# Redesigning a nanobody against an archaeal RelE/StbE toxin

The target was an archaeal mRNA interferase toxin of the RelE/StbE family, from a type II toxin-antitoxin system.

Target sequence: MKYKIKTTKPFEKDFKNSNKNIREIAINKIEKLRNNPHSFKRLHGSLKGKYSLRVGEYRIVYAIDDDKKEVILYCLSHRKKVYERV

Starting nanobody, numbered sequentially rather than by an antibody scheme: EVQLVESGGGVVQPGGSLRLSCAASGSDSIILGMAWYRQAPGKQRELVALIKTSGSTKSADSVKGRFTISRVNAKDTVYLQMNSLRPEDTALYYCYMTTLADDGKAGYWGQGTLVTVSS

Structure prediction before any mutation:
Amino acid sequence: MKYKIKTTKPFEKDFKNSNKNIREIAINKIEKLRNNPHSFKRLHGSLKGKYSLRVGEYRIVYAIDDDKKEVILYCLSHRKKVYERV
Amino acid sequence: EVQLVESGGGVVQPGGSLRLSCAASGSDSIILGMAWYRQAPGKQRELVALIKTSGSTKSADSVKGRFTISRVNAKDTVYLQMNSLRPEDTALYYCYMTTLADDGKAGYWGQGTLVTVSS
């Protein structure tokens, strides 16, 4: 069963501000979230309950709502700044 | 809500050219696929061409070699360059776009722009 993708305004802004290569990689990897969103890195500390998807030097931070079968995309942030954004 | 604004339709003679354009507006939504469809009187709406974010395309056999789809991702804009137009290309041409986020809709349609090819 596929998960539905939900975006947030911060994610949309980050995505549109990224370069073409990052956007293309992100789209392809987000398709993997539709099928198996639990397979990527779990985050800890202040981001406990969220996940990280690698896109080059950037990360997509997301959460999973298993009851609604939704993946919520929070940001597309440089790997060194993930805990500062979300 | 995504709104699509189409332009470029008109009346041309056989063998002429037109360039259609369509831009998404009214939202920060992320556009994935862009396409052109057409519907002639008495016929079903048919795919003319589609283009993915990567730039890869697919076209109907009836327009291959004559029509070229292209897109500008930074502007969420799709174009259809139509060359060597024939009377059978006369139709209402619709822009169609899909979004990354799933909002319950299959996709978004433009209002249509009329292309008439007649001598």
């Amino acid at each position: 069963m596929k998960y539905k993708i939900k975006t947030t305004k911060p994610f949309e802004k980050d995505f549109k501000n990224s370069n073409k290569n990052i956007r293309e990689i992100a789209i392809n990897k987000i398709e993997k979230l539709r099928n198996n969103p639990h397979s990527f890195k779990r985050l800890h500390g202040s981001l406990k309950g969220k996940y990280s998807l690698r896109v080059g030097e950037y990360r997509i931070v997301y959460a999973i709502d298993d009851d609604k079968k939704e993946v919520i995309l929070y940001c597309l942030s440089h790997r060194k700044k993930v805990y500062e954004r979300v | 809500e995504v709104q699509l604004v189409e332009s470029g339709g008109g009346v041309v003679q056989p063998g002429g050219s037109l360039r259609l354009s369509c831009a998404a507006s009214g939202s920060d939504s992320i556009i994935l696929g862009m396409a052109w469809y057409r519907q002639a009187p008495g016929k079903q709406r048919e795919l003319v061409a589609l283009i993915k974010t990567s730039g890869s395309t697919k076209s109907a056999d009836s327009v291959k070699g004559r029509f070229t789809i292209s897109r500008v991702n930074a502007k969420d804009t799709v174009y259809l360059q139509m060359n060597s137009l024939r009377p059978e290309d006369t139709a209402l041409y619709y822009c169609y776009m899909t979004t990354l986020a799933d909002d319950g809709k299959a996709g978004y349609w433009g209002q249509g722009t009329l292309v008439t090819v007649s001598s």

None of these binders was made or tested, so all structures and binding effects are predictions.

## Step 1: S27 to Y, D28 to N

Per the modelling, S to Y at position 27 with D to N at position 28 appeared to compromise binding. In CDR1, position 27 made no lasting contact either way. D28's backbone hydrogen bond to target K16 disappeared, and N28 only grazed target E12. Removing a negative charge near that glutamate evidently did not compensate.

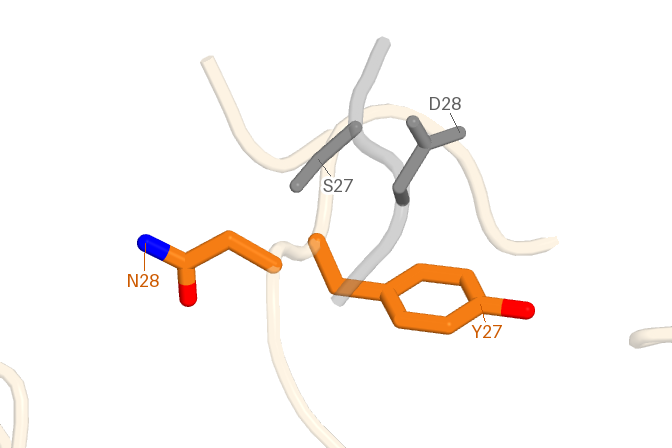
The replacements at 27 and 28, with old side chains gray and new ones orange; target residues, blue elsewhere, are too distant to appear. Dashes in these pictures mark polar contacts in a single prediction; the text counts only contacts that most of the models share.

## Step 2: T53 to H, L100 to Q

Given T to H at position 53 and L to Q at position 100, the variant was expected to bind far less well than the running best. T53 in CDR2 had rested on target I27, and L100 in CDR3 on target F11 and I30. The variant could not be placed reliably, perhaps because these polar replacements suited that hydrophobic surface poorly.

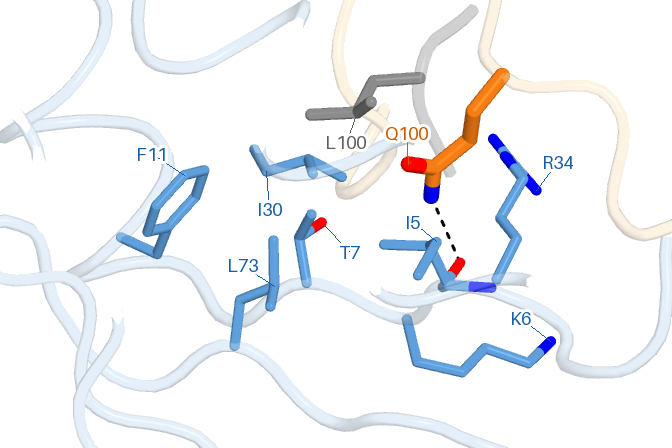
L to Q at position 100, with target I5, F11, I30 and R34.

## Step 3: I30 to A, D102 to Y

Two replacements were made: I to A at position 30 and D to Y at position 102. The predicted outcome was a steep decline in binding, with no dependable binding mode. I30 had covered target F11, E12 and F15, while D102 had hydrogen-bonded to target I5 and formed a salt bridge with target R34. Losing bulk, charge or both may have been responsible.

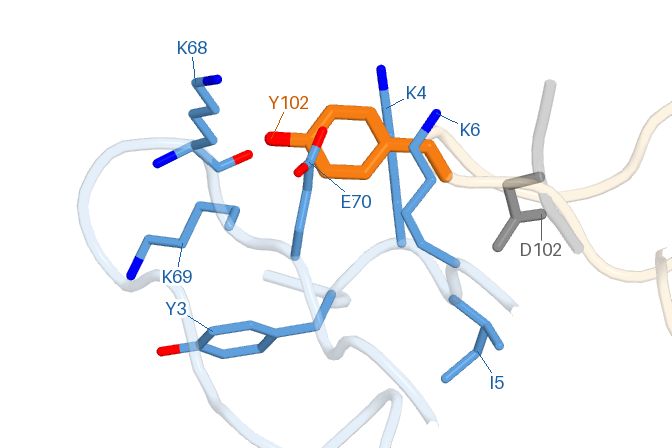
D to Y at position 102, overlaid on the earlier pose near target K4, I5 and K6.

## Step 4: S29 to V

Predicted binding, given S to V at position 29, dropped. Serine had brushed target E12 and K16, whereas valine kept no stable contact. A branched side chain may have fitted this loop poorly.

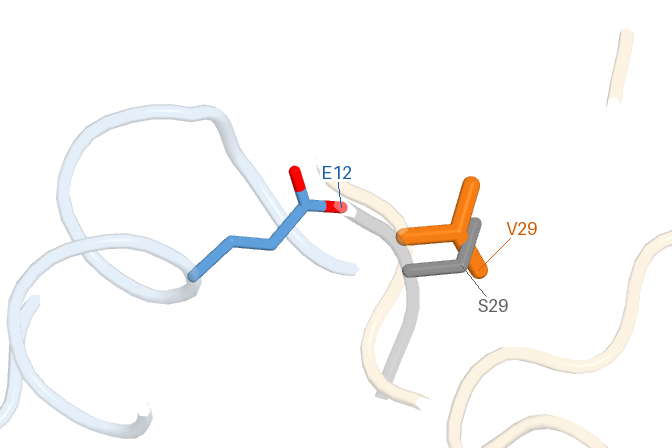
S to V at position 29, with target E12.

## Step 5: D28 to I

The binder with D to I at position 28 was predicted to bind about as avidly as the running best. The backbone bond to target K16 went, but binder S29 gained a hydrogen bond to target E12 and binder L100 reached target T7, possibly an even trade. The starting design remained the running best.

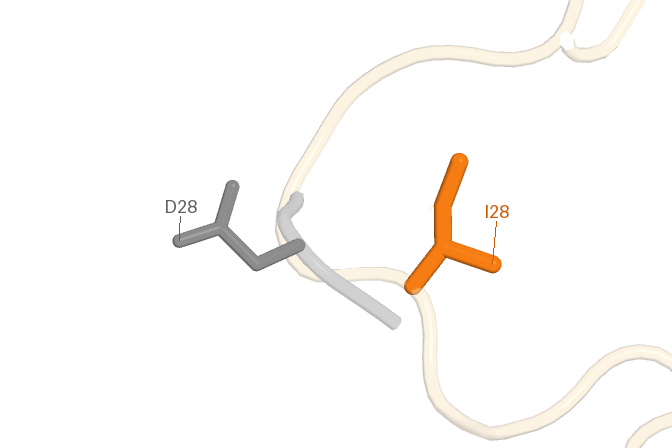
D to I at position 28, with no target residue nearby.

## Step 6: S29 to G, T53 to N

Per the calculations, S to G at position 29 with T to N at position 53 appeared to boost binding. Glycine, like serine, only skimmed the target. N53 kept threonine's contact with target I27, added target F15 and hydrogen-bonded to target R23, while binder L100 picked up target T7. The longer amide offered a plausible explanation, though neither replacement was tried alone. Both were carried forward.

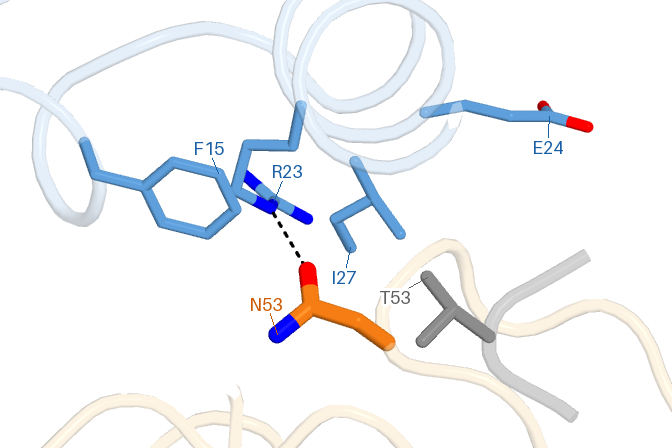
T to N at position 53, with target F15, R23, E24 and I27.

## Step 7: D102 to P, K105 to Y

Given D to P at position 102 and K to Y at position 105, the variant was expected to surpass the running best in binding. Proline gave up aspartate's hydrogen bonds and salt bridge. However, Y105 lay against target I5 and R34, surfaces suited to an aromatic ring, where lysine had held nothing.

Binder G29 and I30 also engaged target K16, while binder I30 and L100 left target F11, and L100 lost its bond to target R34. The benefit could not be divided between the replacements, and both were kept.

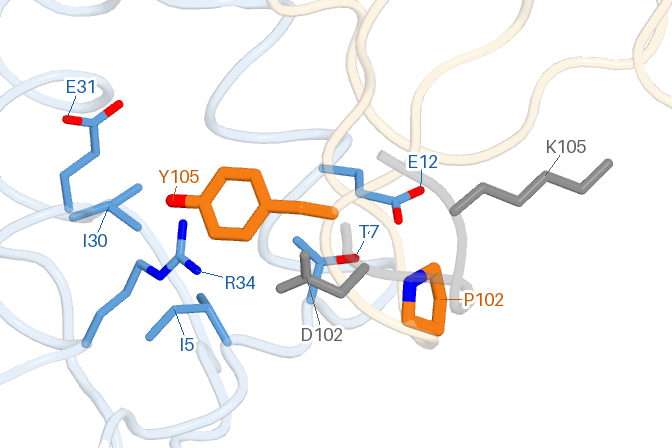
The replacements at 102 and 105, with target I5, T7, E12 and R34.

## Step 8: N53 to T, Y105 to K

Two positions were reverted: N to T at position 53 and Y to K at position 105. The computed outcome was a large decline in binding. Neither restored residue held the target, and the binder shifted, losing contacts with target K16 and T7. This suggested that N53, Y105 or both anchored the pose.

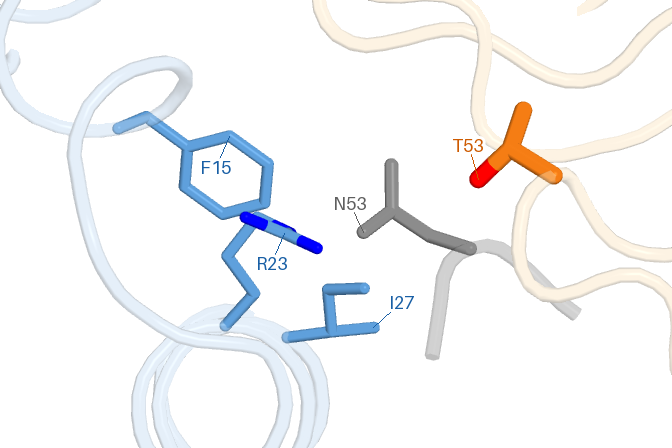
N to T at position 53, with target F15, R23 and I27.

## Step 9: L32 to M, D103 to S

Modelled binding, given L to M at position 32 and D to S at position 103, dropped sharply. Methionine still met target I27, but serine lacked D103's backbone hydrogen bond to target K4. New hydrogen bonds from binder K52 and S56 to target N28 and E24, respectively, brought no rescue. The contacts did not explain so large a loss.

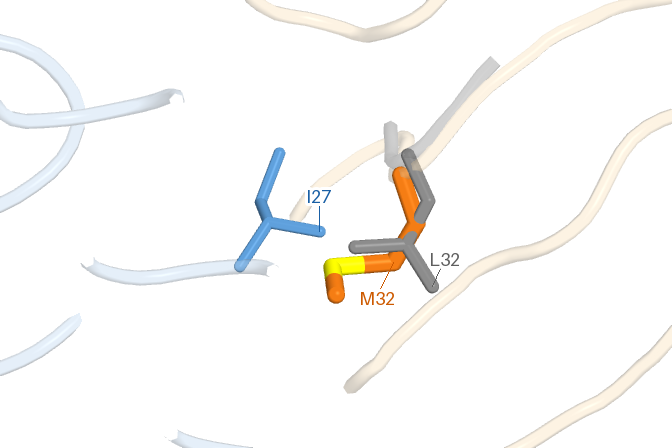
L to M at position 32, with target I27.

## Step 10: N53 to A, D103 to Y

The binder with N to A at position 53 and D to Y at position 103 was predicted to bind far less avidly than the running best. No trustworthy pose emerged. Alanine lacked the amide to hydrogen-bond with target R23, and tyrosine may have disturbed the loop beside target K4.

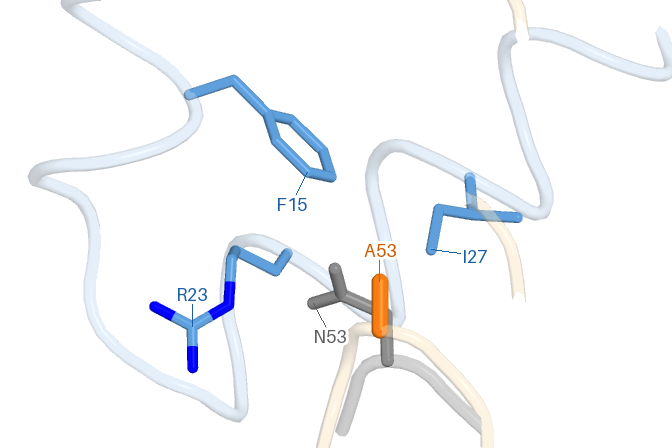
N to A at position 53, with target F15, R23 and I27.

## Step 11: A101 to G

Per the modelling, A to G at position 101 appeared to boost binding. Both residues made the same backbone hydrogen bonds with target T7, and binder I30 lost its contact with target K16, so the contacts did not explain the gain. Glycine may have let the loop meet the target strand with less strain. It was carried forward.

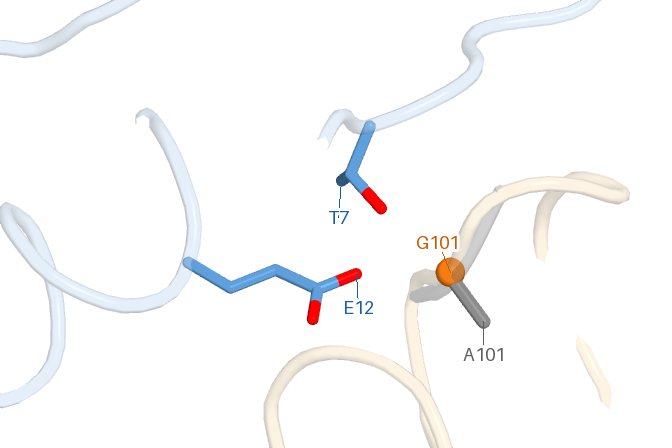
A to G at position 101, with target T7 and E12.

## Step 12: A106 to Q

Given A to Q at position 106, the variant was expected to roughly equal the running best in binding. Neither residue engaged the target consistently, which probably explained the tolerance. Alanine stayed.

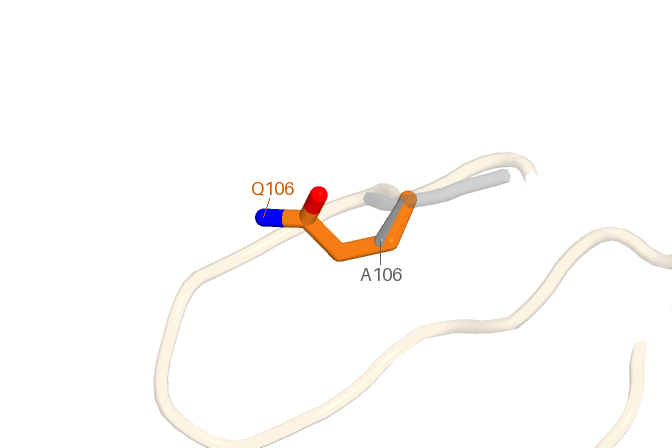
A to Q at position 106, with no target residue nearby.

## Step 13: K58 to I, D103 to E

The binder received K to I at position 58 and D to E at position 103. The predicted outcome for binding was essentially no change. Position 58 stayed off the interface, and E103 exchanged the backbone bond to target K4 for glancing contact with target K4 and K6. Neither replacement was kept.

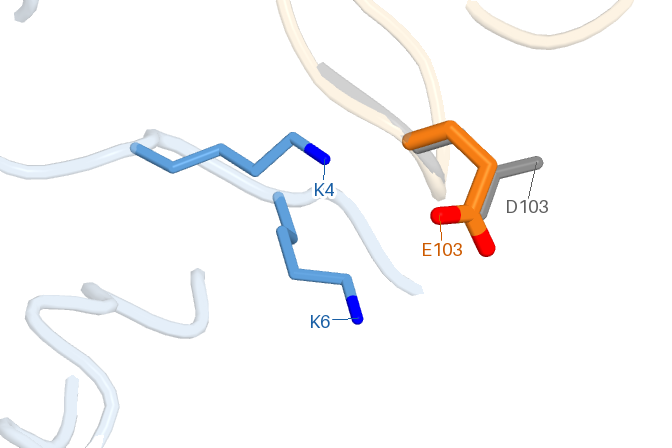
D to E at position 103, with target K4 and K6.

## Step 14: I30 to V, L32 to R

Computed binding, given I to V at position 30 and L to R at position 32, fell steeply. Valine preserved the contacts with target E12 and F15. Arginine left target I27 for a salt bridge with target E31, possibly a poor exchange for hydrophobic packing, though the smaller valine could also have contributed.

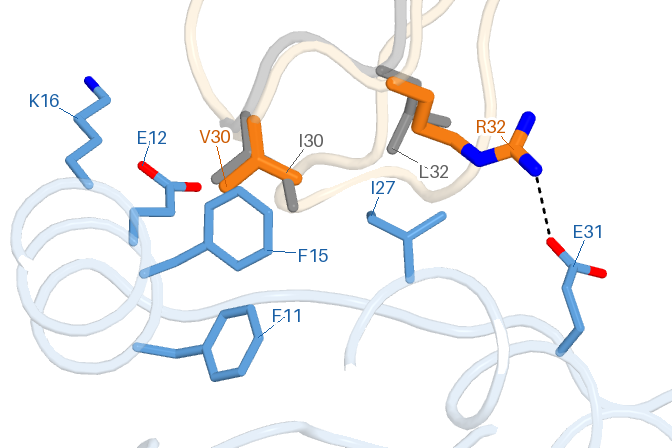
The replacements at 30 and 32, with target E12, F15, I27 and E31.

## Step 15: T98 to Y, D103 to E

The binder with T to Y at position 98 and D to E at position 103 was predicted to bind about as avidly as the running best, and was not adopted. Position 98 stayed unengaged, and E103 again only brushed target K4 and K6. Negative charge near those lysines may have mattered more than the lost backbone bond.

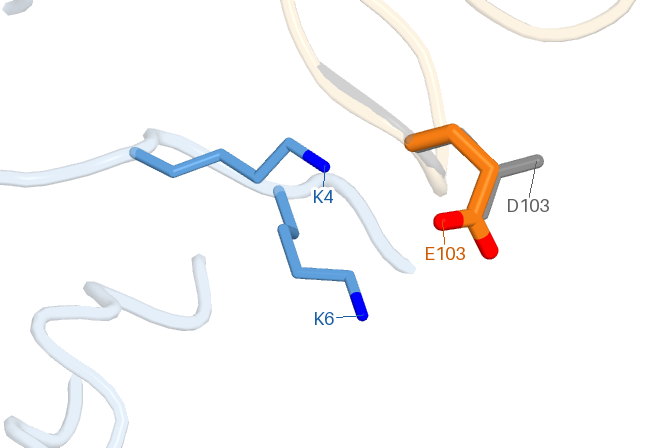
D to E at position 103, beside target K4 and K6.

## Step 16: G29 to N, P102 to A

Per the calculations, G to N at position 29 with P to A at position 102 appeared to compromise binding severely. The backbone bond to target K16 passed from position 29 to binder D28, and A102 gained one to target T7. Binder I30 regained target F11, but binder L100 left target I30. These mixed changes did not explain the drop; glycine and proline may have supported favorable loop shapes.

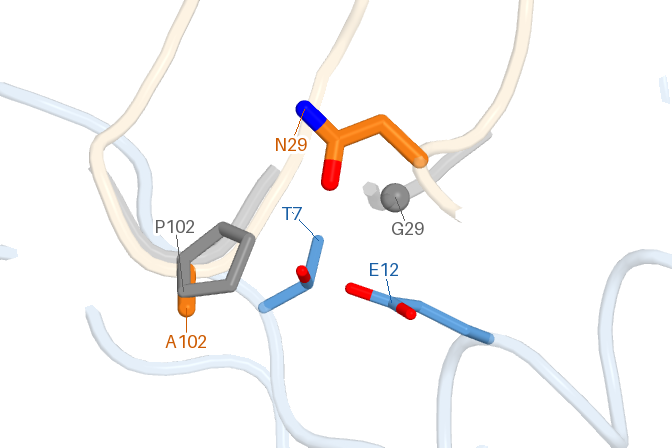
The replacements at 29 and 102, with target T7 and E12.

## Step 17: L32 to G

Given L to G at position 32, the variant was expected to fall far short of the running best in binding. Glycine removed the side chain that had covered target I27, and no convincing pose remained. As a lone replacement, this was the clearest evidence that L32 mattered.

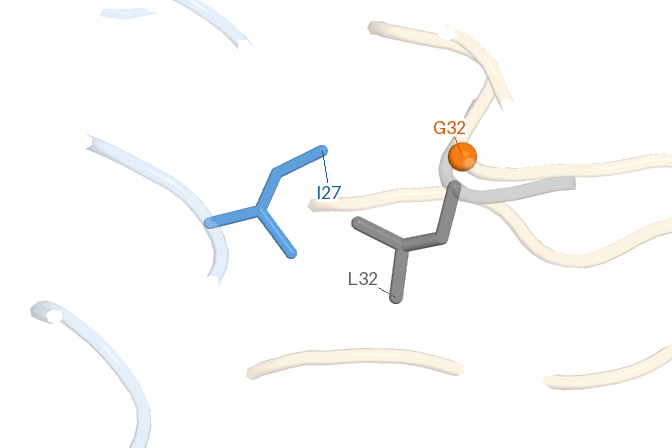
L to G at position 32, overlaid on the earlier pose beside target I27.

## Step 18: L32 to K, Y105 to F

Two replacements were made: L to K at position 32 and Y to F at position 105. The predicted outcome was a decline in binding. Lysine kept target I27 and added a salt bridge to target E31, while phenylalanine kept target I5 and R34 and also touched E31. The contacts alone did not explain the loss; partly burying a charge or removing the hydroxyl may have been costly.

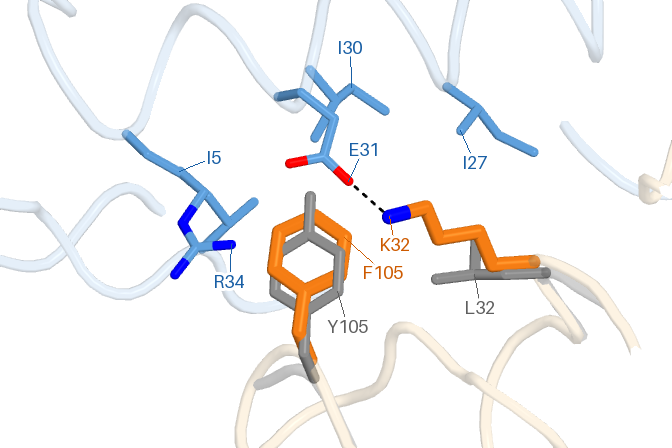
The replacements at 32 and 105, with target I5, I27, E31 and R34.

## The final design and what the predictions favored

The best design came from step 11 and was predicted to bind far better than the start, with a confidently modelled interface. It carried S to G at position 29, T to N at 53, A to G at 101, D to P at 102 and K to Y at 105.

Final sequence: EVQLVESGGGVVQPGGSLRLSCAASGSDGIILGMAWYRQAPGKQRELVALIKNSGSTKSADSVKGRFTISRVNAKDTVYLQMNSLRPEDTALYYCYMTTLGPDGYAGYWGQGTLVTVSS

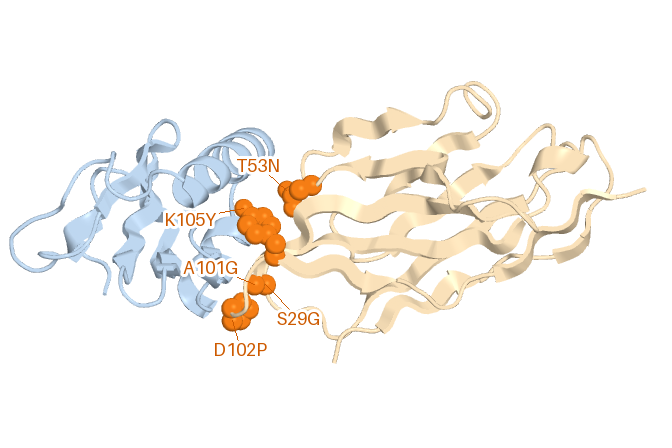
The final complex, with the target pale blue, the binder pale orange and replaced side chains as orange spheres.

Against the target's helices, the predictions favored aliphatic side chains, with binder I30 on target E12 and F15 and binder L32 on target I27, plus an amide at 53 reaching target F15 and R23. Along the target's strand, they favored hydrophobic L100 on target I5, T7 and nearby I30, glycine at 101 pairing with target T7, an acid at 103 near target K4, and tyrosine at 105 against target I5 and R34.

They also favored keeping binder G29 and P102, and avoiding valine at 29 and glycine or positive charge at 32, although much of this evidence came from paired replacements. Extra salt bridges or hydrogen bonds did not by themselves signal better predicted binding.